A methionine in a loop of the target, a DUF4265 domain-containing protein from Gammaproteobacteria, forms the hub of the site where a nanobody is modelled to sit. Around it lie strands with greasy side chains, several acidic residues and a helix. All the structures and binding effects described here are computed, and none has been measured.

The target sequence: MIKDVSIVFPGEGLTTGCEVEEIGKDLYILREHPLMSDSAMYGDTIEAVEDSPGQIRFVKVVQESDSQMYDFILTKEIVESEQFKKLKVRLSDNNIFWQNDFGGCFTCFVPQGCSIDIEHEIKQIIT

The starting nanobody: DVQLQASGGGSVQAGGSLRLSCVASQNINDDTQGGWYRQVPGSQRERVALIFRDFINYAGSVEGRFTISRDNAKNSIYLQMNNLKPEDSAVYYCRAVIVFAYWGQGTQVTVSS

Computed backbone of the complex, before any changes:
Amino acid sequence: MIKDVSIVFPGEGLTTGCEVEEIGKDLYILREHPLMSDSAMYGDTIEAVEDSPGQIRFVKVVQESDSQMYDFILTKEIVESEQFKKLKVRLSDNNIFWQNDFGGCFTCFVPQGCSIDIEHEIKQIIT
Amino acid sequence: DVQLQASGGGSVQAGGSLRLSCVASQNINDDTQGGWYRQVPGSQRERVALIFRDFINYAGSVEGRFTISRDNAKNSIYLQMNNLKPEDSAVYYCRAVIVFAYWGQGTQVTVSS
Repeated sequence: MIKDVSIVFPGEGLTTGCEVEEIGKDLYILREHPLMSDSAMYGDTIEAVEDSPGQIRFVKVVQESDSQMYDFILTKEIVESEQFKKLKVRLSDNNIFWQNDFGGCFTCFVPQGCSIDIEHEIKQIIT
Repeated sequence: DVQLQASGGGSVQAGGSLRLSCVASQNINDDTQGGWYRQVPGSQRERVALIFRDFINYAGSVEGRFTISRDNAKNSIYLQMNNLKPEDSAVYYCRAVIVFAYWGQGTQVTVSS
């Protein structure tokens, strides 16, 4: 069952919202990247304990995603450009998850074996 | 490309202080995501501090002892480390996201009892 929760990351002193899929007792797949977290990323399976309705407390990653995460900070001009919009469509068409946050934060999760060089693609847009 | 130059590490006794500096070769601003990470041999890097616009965050193990700051005029990100403990010994790396993510070369911090 997919739902939106707040995840408390005690070691990081961080609480952030995240879409998760509950797959068993205290087991969740992250269906969105928990913004600002360094403990877990999109696609990870985590162990977490529900402290109150809609809030879970991170314990550990039990299975890592096979993707490499890339972070970018893009200007509003780039985020709204046709070139960037086309890139996002192409990433989605190739099953590459991406997430825009806070006007310019762009995170991309490139699976192992994918030939797309996301850093090169972004460089072509900003030049 | 951007180069980050980390400095300020060294040896201190427990209870001591050090200030780490990370100088970027390009201008930084409030939209630059800055961070400090540390790594002991055989372990993964862990983030100890993050600064991004109004958001400042610390690992629980350093909160209250470490302070991250940014000086845009000096293209620098700092980590003030107070009340150092032996378990703070590590190589410290700065990271900045200026469109792309960049890493400094690291600076060794050694805290003896």

Residues are numbered sequentially along each chain, not by an antibody scheme, and every substitution is in the nanobody. At the start, its CDR2 residues L50, F52 and F55 gather around that methionine, the target's M36. From the framework, R47 forms a salt bridge with the target's E12, and G60 makes a backbone hydrogen bond with the target's G11. CDR3 lies along the target's D71, F72 and I73 and reaches the helix running from E119 to I126. Each design is built on the best design so far and compared with it, beginning with this starting nanobody.

What does V99L do in CDR3? It is predicted to weaken binding. The nanobody's V99 meets the target's I73 through a hydrogen bond between their backbones, and with leucine the complex has no reliable placement. Leucine could make the same bond, so the contacts do not explain the loss. Valine stays.

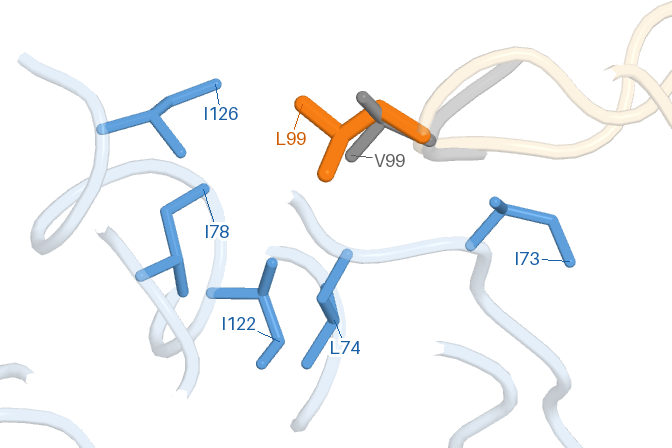
V99L beside the target's I73, L74, I78, I122 and I126, with the old side chain in gray, the new one in orange and the target's residues in blue. Dashes in these pictures mark polar contacts in a single prediction; the description keeps to bonds found in a majority of the models.

How does Y58F fare in CDR2? The substitution is predicted to be harmless, though it brings no gain. Tyrosine only grazes the target's E12 and G13, and phenylalanine does the same. The hydroxyl that distinguishes them seems to have no job at this interface, and Y58 is kept.

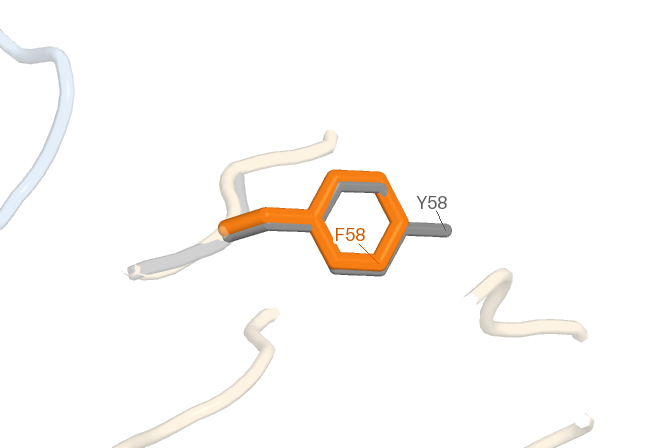
Y58F in close-up, with no target residue near enough to be drawn.

What about A59Y, next door? Computed binding goes down sharply. The small alanine just brushes the target's G11 and E12, while the tyrosine design finds no dependable fit. A large ring may crowd this spot, right beside the backbone bond made by the nanobody's G60, so the substitution is dropped.

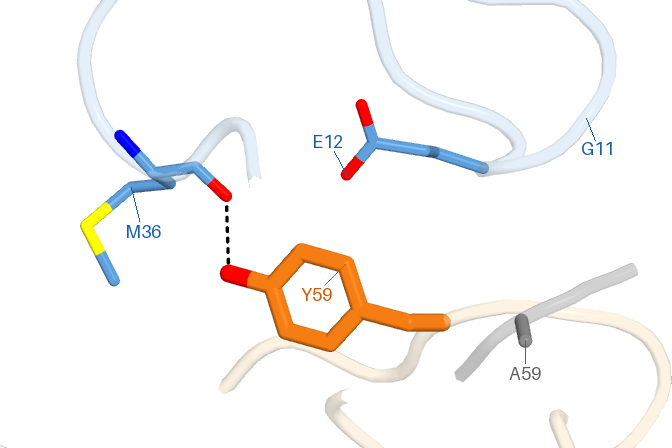
A59Y with the target's G11, E12 and M36.

What happens with F100R in CDR3? This design is predicted to bind far more weakly. The nanobody's F100 rests against the target's F72 and the helix residues E119, I122, K123 and I126, but with arginine the arrangement of the two proteins becomes uncertain. Although the target's E119 offers an opposite charge, much of this patch is hydrophobic and K123 is itself positive, which probably makes it a poor home for arginine. F100 remains.

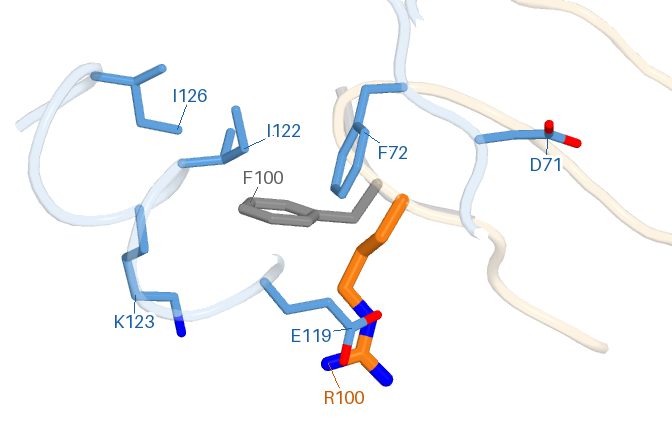
F100R, laid onto the earlier design's pose, among the target's D71, F72, E119, I122, K123 and I126.

What is the effect of R95G, at the base of CDR3? It is predicted to diminish binding greatly. Arginine forms a salt bridge with the target's D71, and the glycine design has no well-defined position on the target. Glycine removes the charge pair and also loosens the backbone, and either could contribute. The arginine is retained.

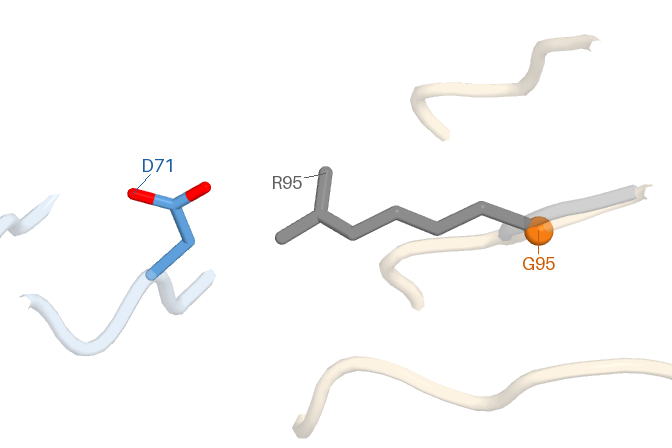
R95G, laid onto the earlier design's pose, with the target's D71.

How does the nanobody respond to V99W? Computed binding stays about level. Tryptophan preserves the backbone bond to the target's I73 and adds packing against its L74, T75, I78 and I126. Elsewhere, the nanobody's R47 gains a backbone hydrogen bond with the target's D38, its F52 reaches the target's F102, and its V97 reaches the target's D71. There is evidently room for a large ring, but touching more of the target brings no predicted advantage, and V99 stays.

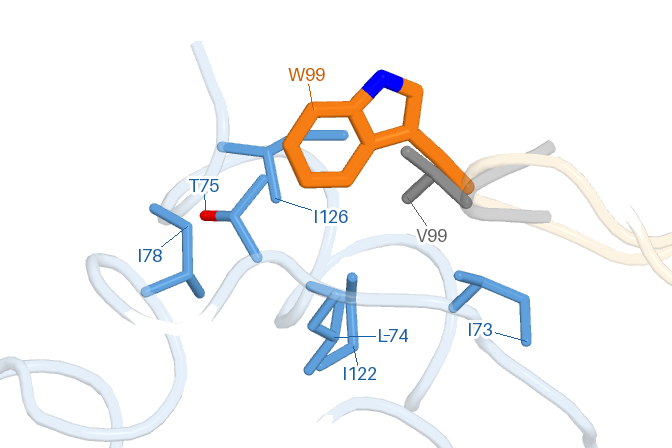
V99W with the target's I73, L74, T75, I78, I122 and I126.

What comes of F100P? It is predicted to be very harmful. Phenylalanine spans the target's F72 and the neighboring helix, whereas the proline design does not settle convincingly on the site. Proline is nonpolar, but it is short and restricts the backbone, so it probably cannot fill the patch and may distort CDR3. It is not carried forward.

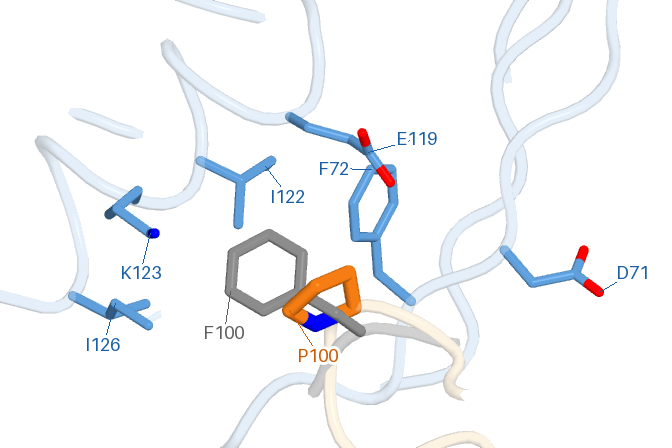
F100P, laid onto the earlier design's pose, with the target's F72, E119, I122, K123 and I126.

What does F52S mean for CDR2? The substitution is predicted to weaken binding severely. The ring of F52 lies against the target's M36, I73 and C105, joining the methionine loop to the strands in one hydrophobic cluster. With serine, no trustworthy arrangement emerges. A small polar side chain would likely leave a hole in that cluster, and F52 is kept.

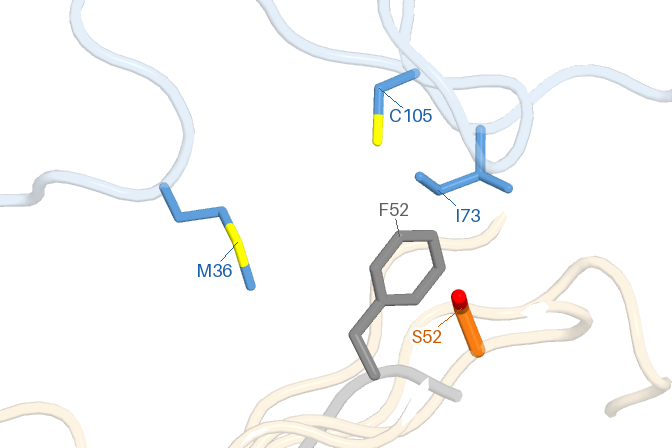
F52S with the target's M36, I73 and C105.

How does A59S compare with the best design so far? It is predicted to bind about as tightly. Alanine skims the target's G11 and E12, and serine skims only G11. Set beside the tyrosine result, this suggests that the position accepts a small side chain, polar or not, and has trouble with bulk. Alanine stays.

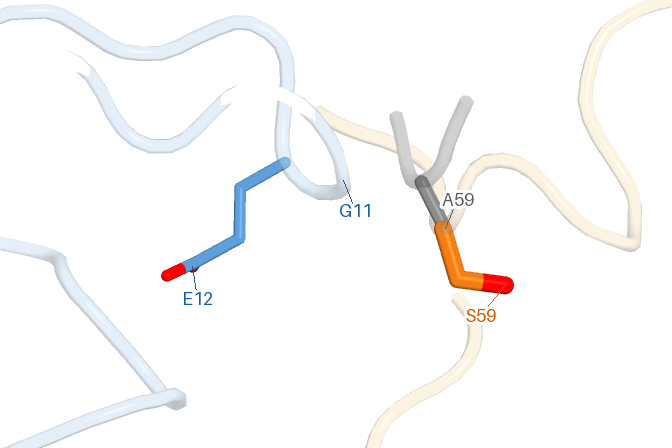
A59S with the target's G11 and E12.

And F52I? Computed binding falls a long way. Where phenylalanine nestles among the target's M36, I73 and C105, isoleucine leaves the nanobody without a clear placement. Since both serine and isoleucine fare badly, greasiness alone appears insufficient, and the reach and flat face of the ring probably matter. F52 again remains.

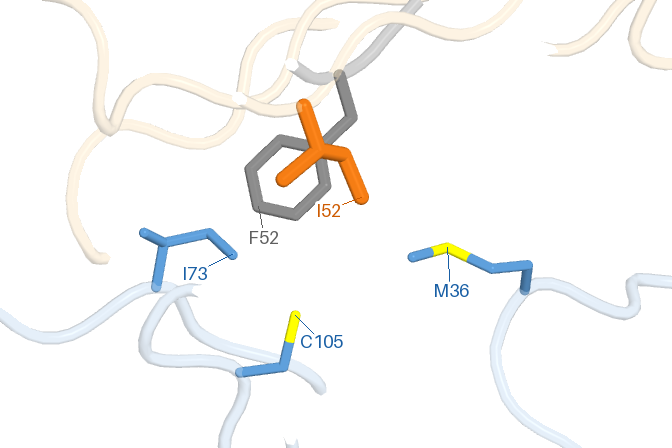
F52I with the target's M36, I73 and C105.

What does V97I do in the middle of CDR3? It is predicted to strengthen binding greatly. Valine lies against the target's F72 and I73, and isoleucine keeps both while extending to the target's D71. The nanobody's R47 also gains a backbone hydrogen bond with the target's D38. Isoleucine adds a single carbon and retains valine's branching near the backbone, so it plausibly fills spare room along the strand without disturbing the loop. The same new contacts appeared with V99W to no predicted benefit, so snugness of fit may matter more than their mere presence. This becomes the best design so far, and I97 is carried forward.

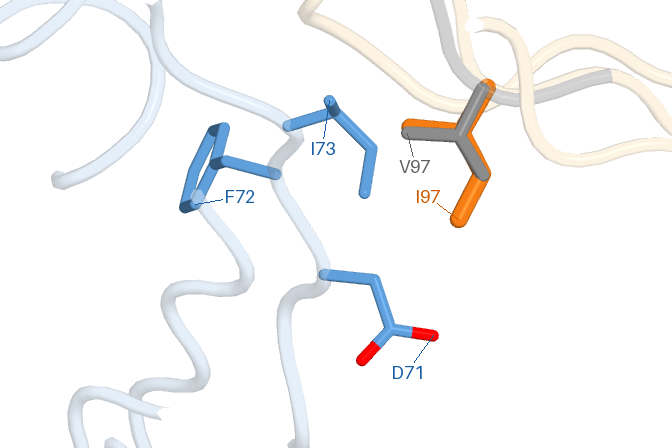
V97I against the target's D71, F72 and I73.

With I97 in place, how does V99M fare? It is predicted to leave binding essentially unchanged. Methionine holds the backbone bond to the target's I73 and adds contact with its L74, I78 and I126, while the nanobody's F100 loses touch with the target's E119. As with tryptophan, extra side-chain packing from this position yields no net gain, and valine is retained.

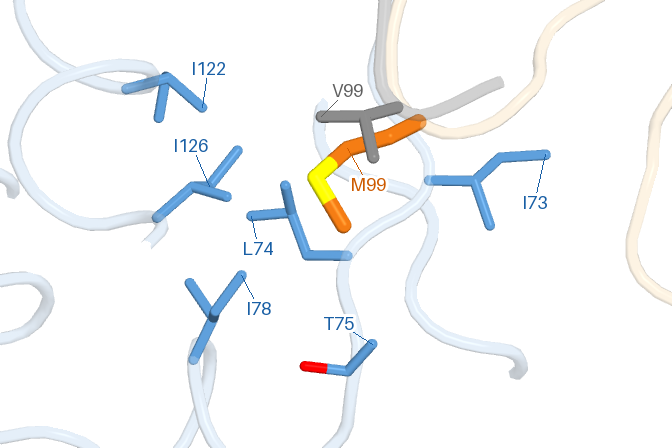
V99M with the target's I73, L74, T75, I78, I122 and I126.

What is the result of F55N in CDR2? This design is predicted to bind more weakly. In the best design so far, F55 leans on the target's M36. Asparagine still touches that methionine, but the nanobody's nearby N57 loses its hydrogen bond to the backbone of the target's E12. A small polar amide is probably a poorer cover for methionine than a ring is, and it may let the loop shift. F55 stays.

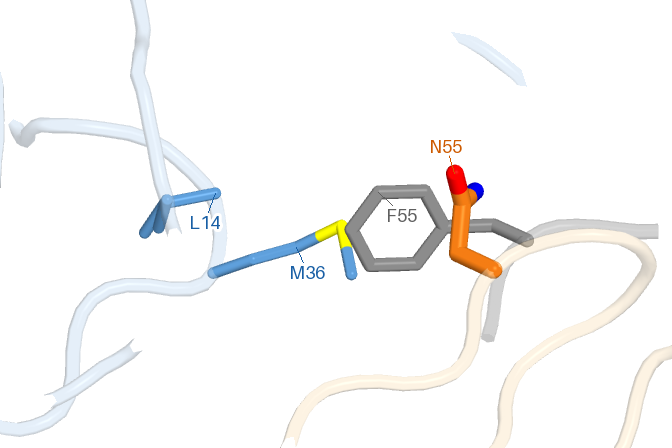
F55N with the target's L14 and M36.

What happens with F100M? Computed binding goes up. Methionine keeps phenylalanine's contacts with the target's F72, E119, I122 and K123 and gives up the one with I126, which the nanobody's V99 now touches. The contacts alone do not account for the gain. One reading is that a long, uncharged, flexible chain molds itself between strand and helix better than a rigid ring, while avoiding arginine's charge and proline's short reach. This design, with I97 and M100, is now the best design so far.

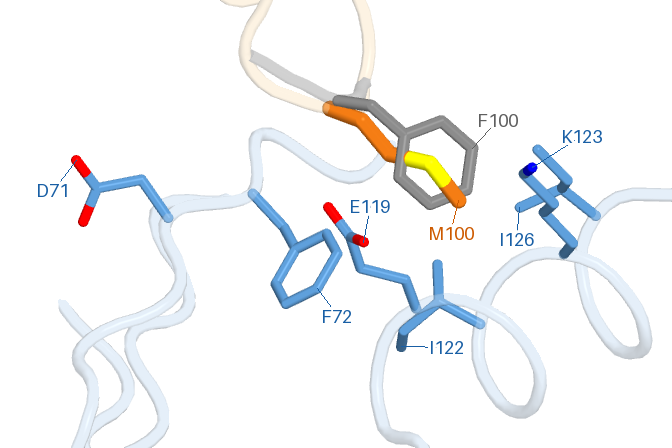
F100M among the target's D71, F72, E119, I122, K123 and I126.

What about N29S, over in CDR1? The substitution is predicted to be neutral. Neither asparagine nor serine makes lasting contact with the target, so exchanging one small polar residue for another has little to act on. N29 is left in place.

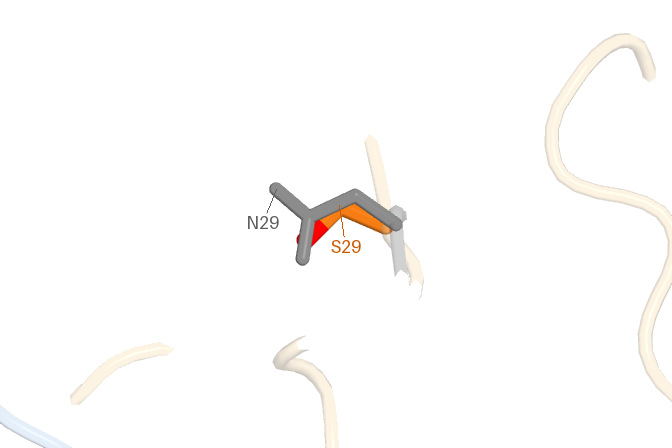
N29S in close-up, with no target residue within drawing range.

What does V99L do alongside I97 and M100? Computed binding holds roughly steady. Both side chains leave the backbone bond to the target's I73 intact, with valine touching the target's I126 and leucine touching its I122 instead. The same substitution was predicted to be harmful in the starting nanobody, so its effect seems to depend on the rest of CDR3. With no gain, valine stays.

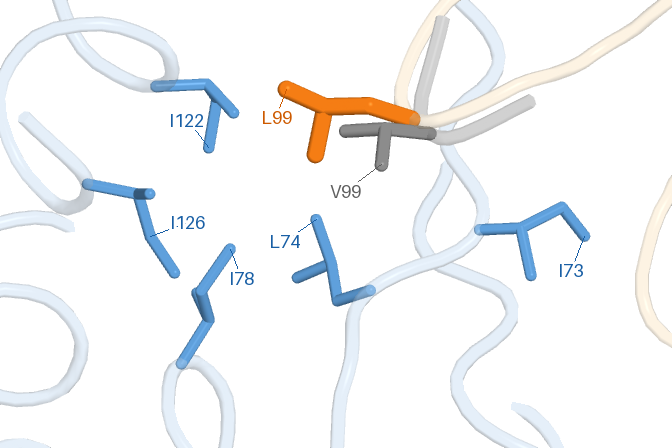
V99L with the target's I73, L74, I78, I122 and I126.

How does I97N turn out? It is predicted to diminish binding. Isoleucine covers the target's D71, F72 and I73. Asparagine makes a hydrogen bond to the backbone of D71 and still touches I73, but it loses the packing on D71 and F72. The new bond apparently does not repay the lost hydrophobic fit, which agrees with isoleucine's advantage over valine. I97 is kept.

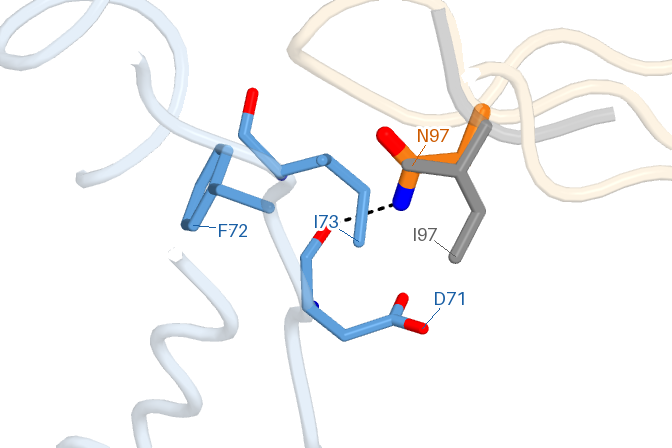
I97N against the target's D71, F72 and I73.

The best design overall carries V97I and F100M. It is predicted to bind far more tightly than the starting nanobody, though its modelled interface carries only moderate confidence.

Its sequence: DVQLQASGGGSVQAGGSLRLSCVASQNINDDTQGGWYRQVPGSQRERVALIFRDFINYAGSVEGRFTISRDNAKNSIYLQMNNLKPEDSAVYYCRAIIVMAYWGQGTQVTVSS

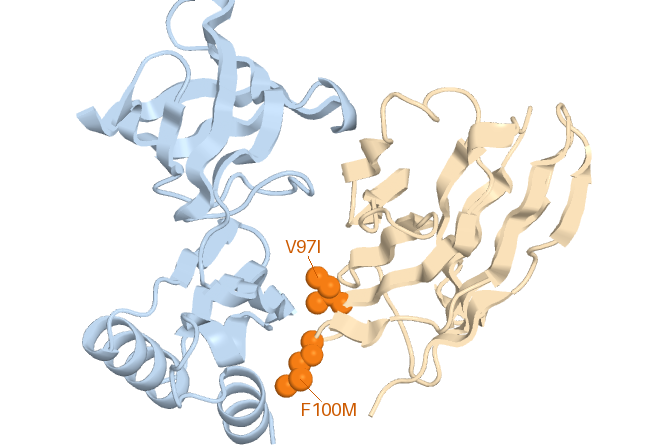
The whole final complex, with the target in pale blue, the nanobody in pale orange and the side chains of V97I and F100M as orange spheres.

What, then, does this target want from a binder? The predictions favor well-fitted hydrophobic side chains backed by polar anchors. In CDR3, they favor isoleucine at 97 against the target's D71 to I73, methionine at 100 between the target's F72 and its helix, and arginine at 95 paired with the target's D71. In CDR2, they favor phenylalanine at 52 and 55, both against the target's M36. The nanobody's R47, N57 and G60 add polar contacts around the target's G11 to G13, and its R53 bonds to the backbone of the target's G103, but these were never varied, so their importance is untested.

Position 99 of the nanobody appears to contribute mainly a backbone bond to the target's I73, and nothing tried there is predicted to beat valine. The mild substitutions at 29, 58 and 59 make little computed difference. The predictions argue against a bulky residue at 59, losing the ring at 52 or the arginine at 95, putting asparagine at 55 or 97, and placing a positive charge or a proline at 100.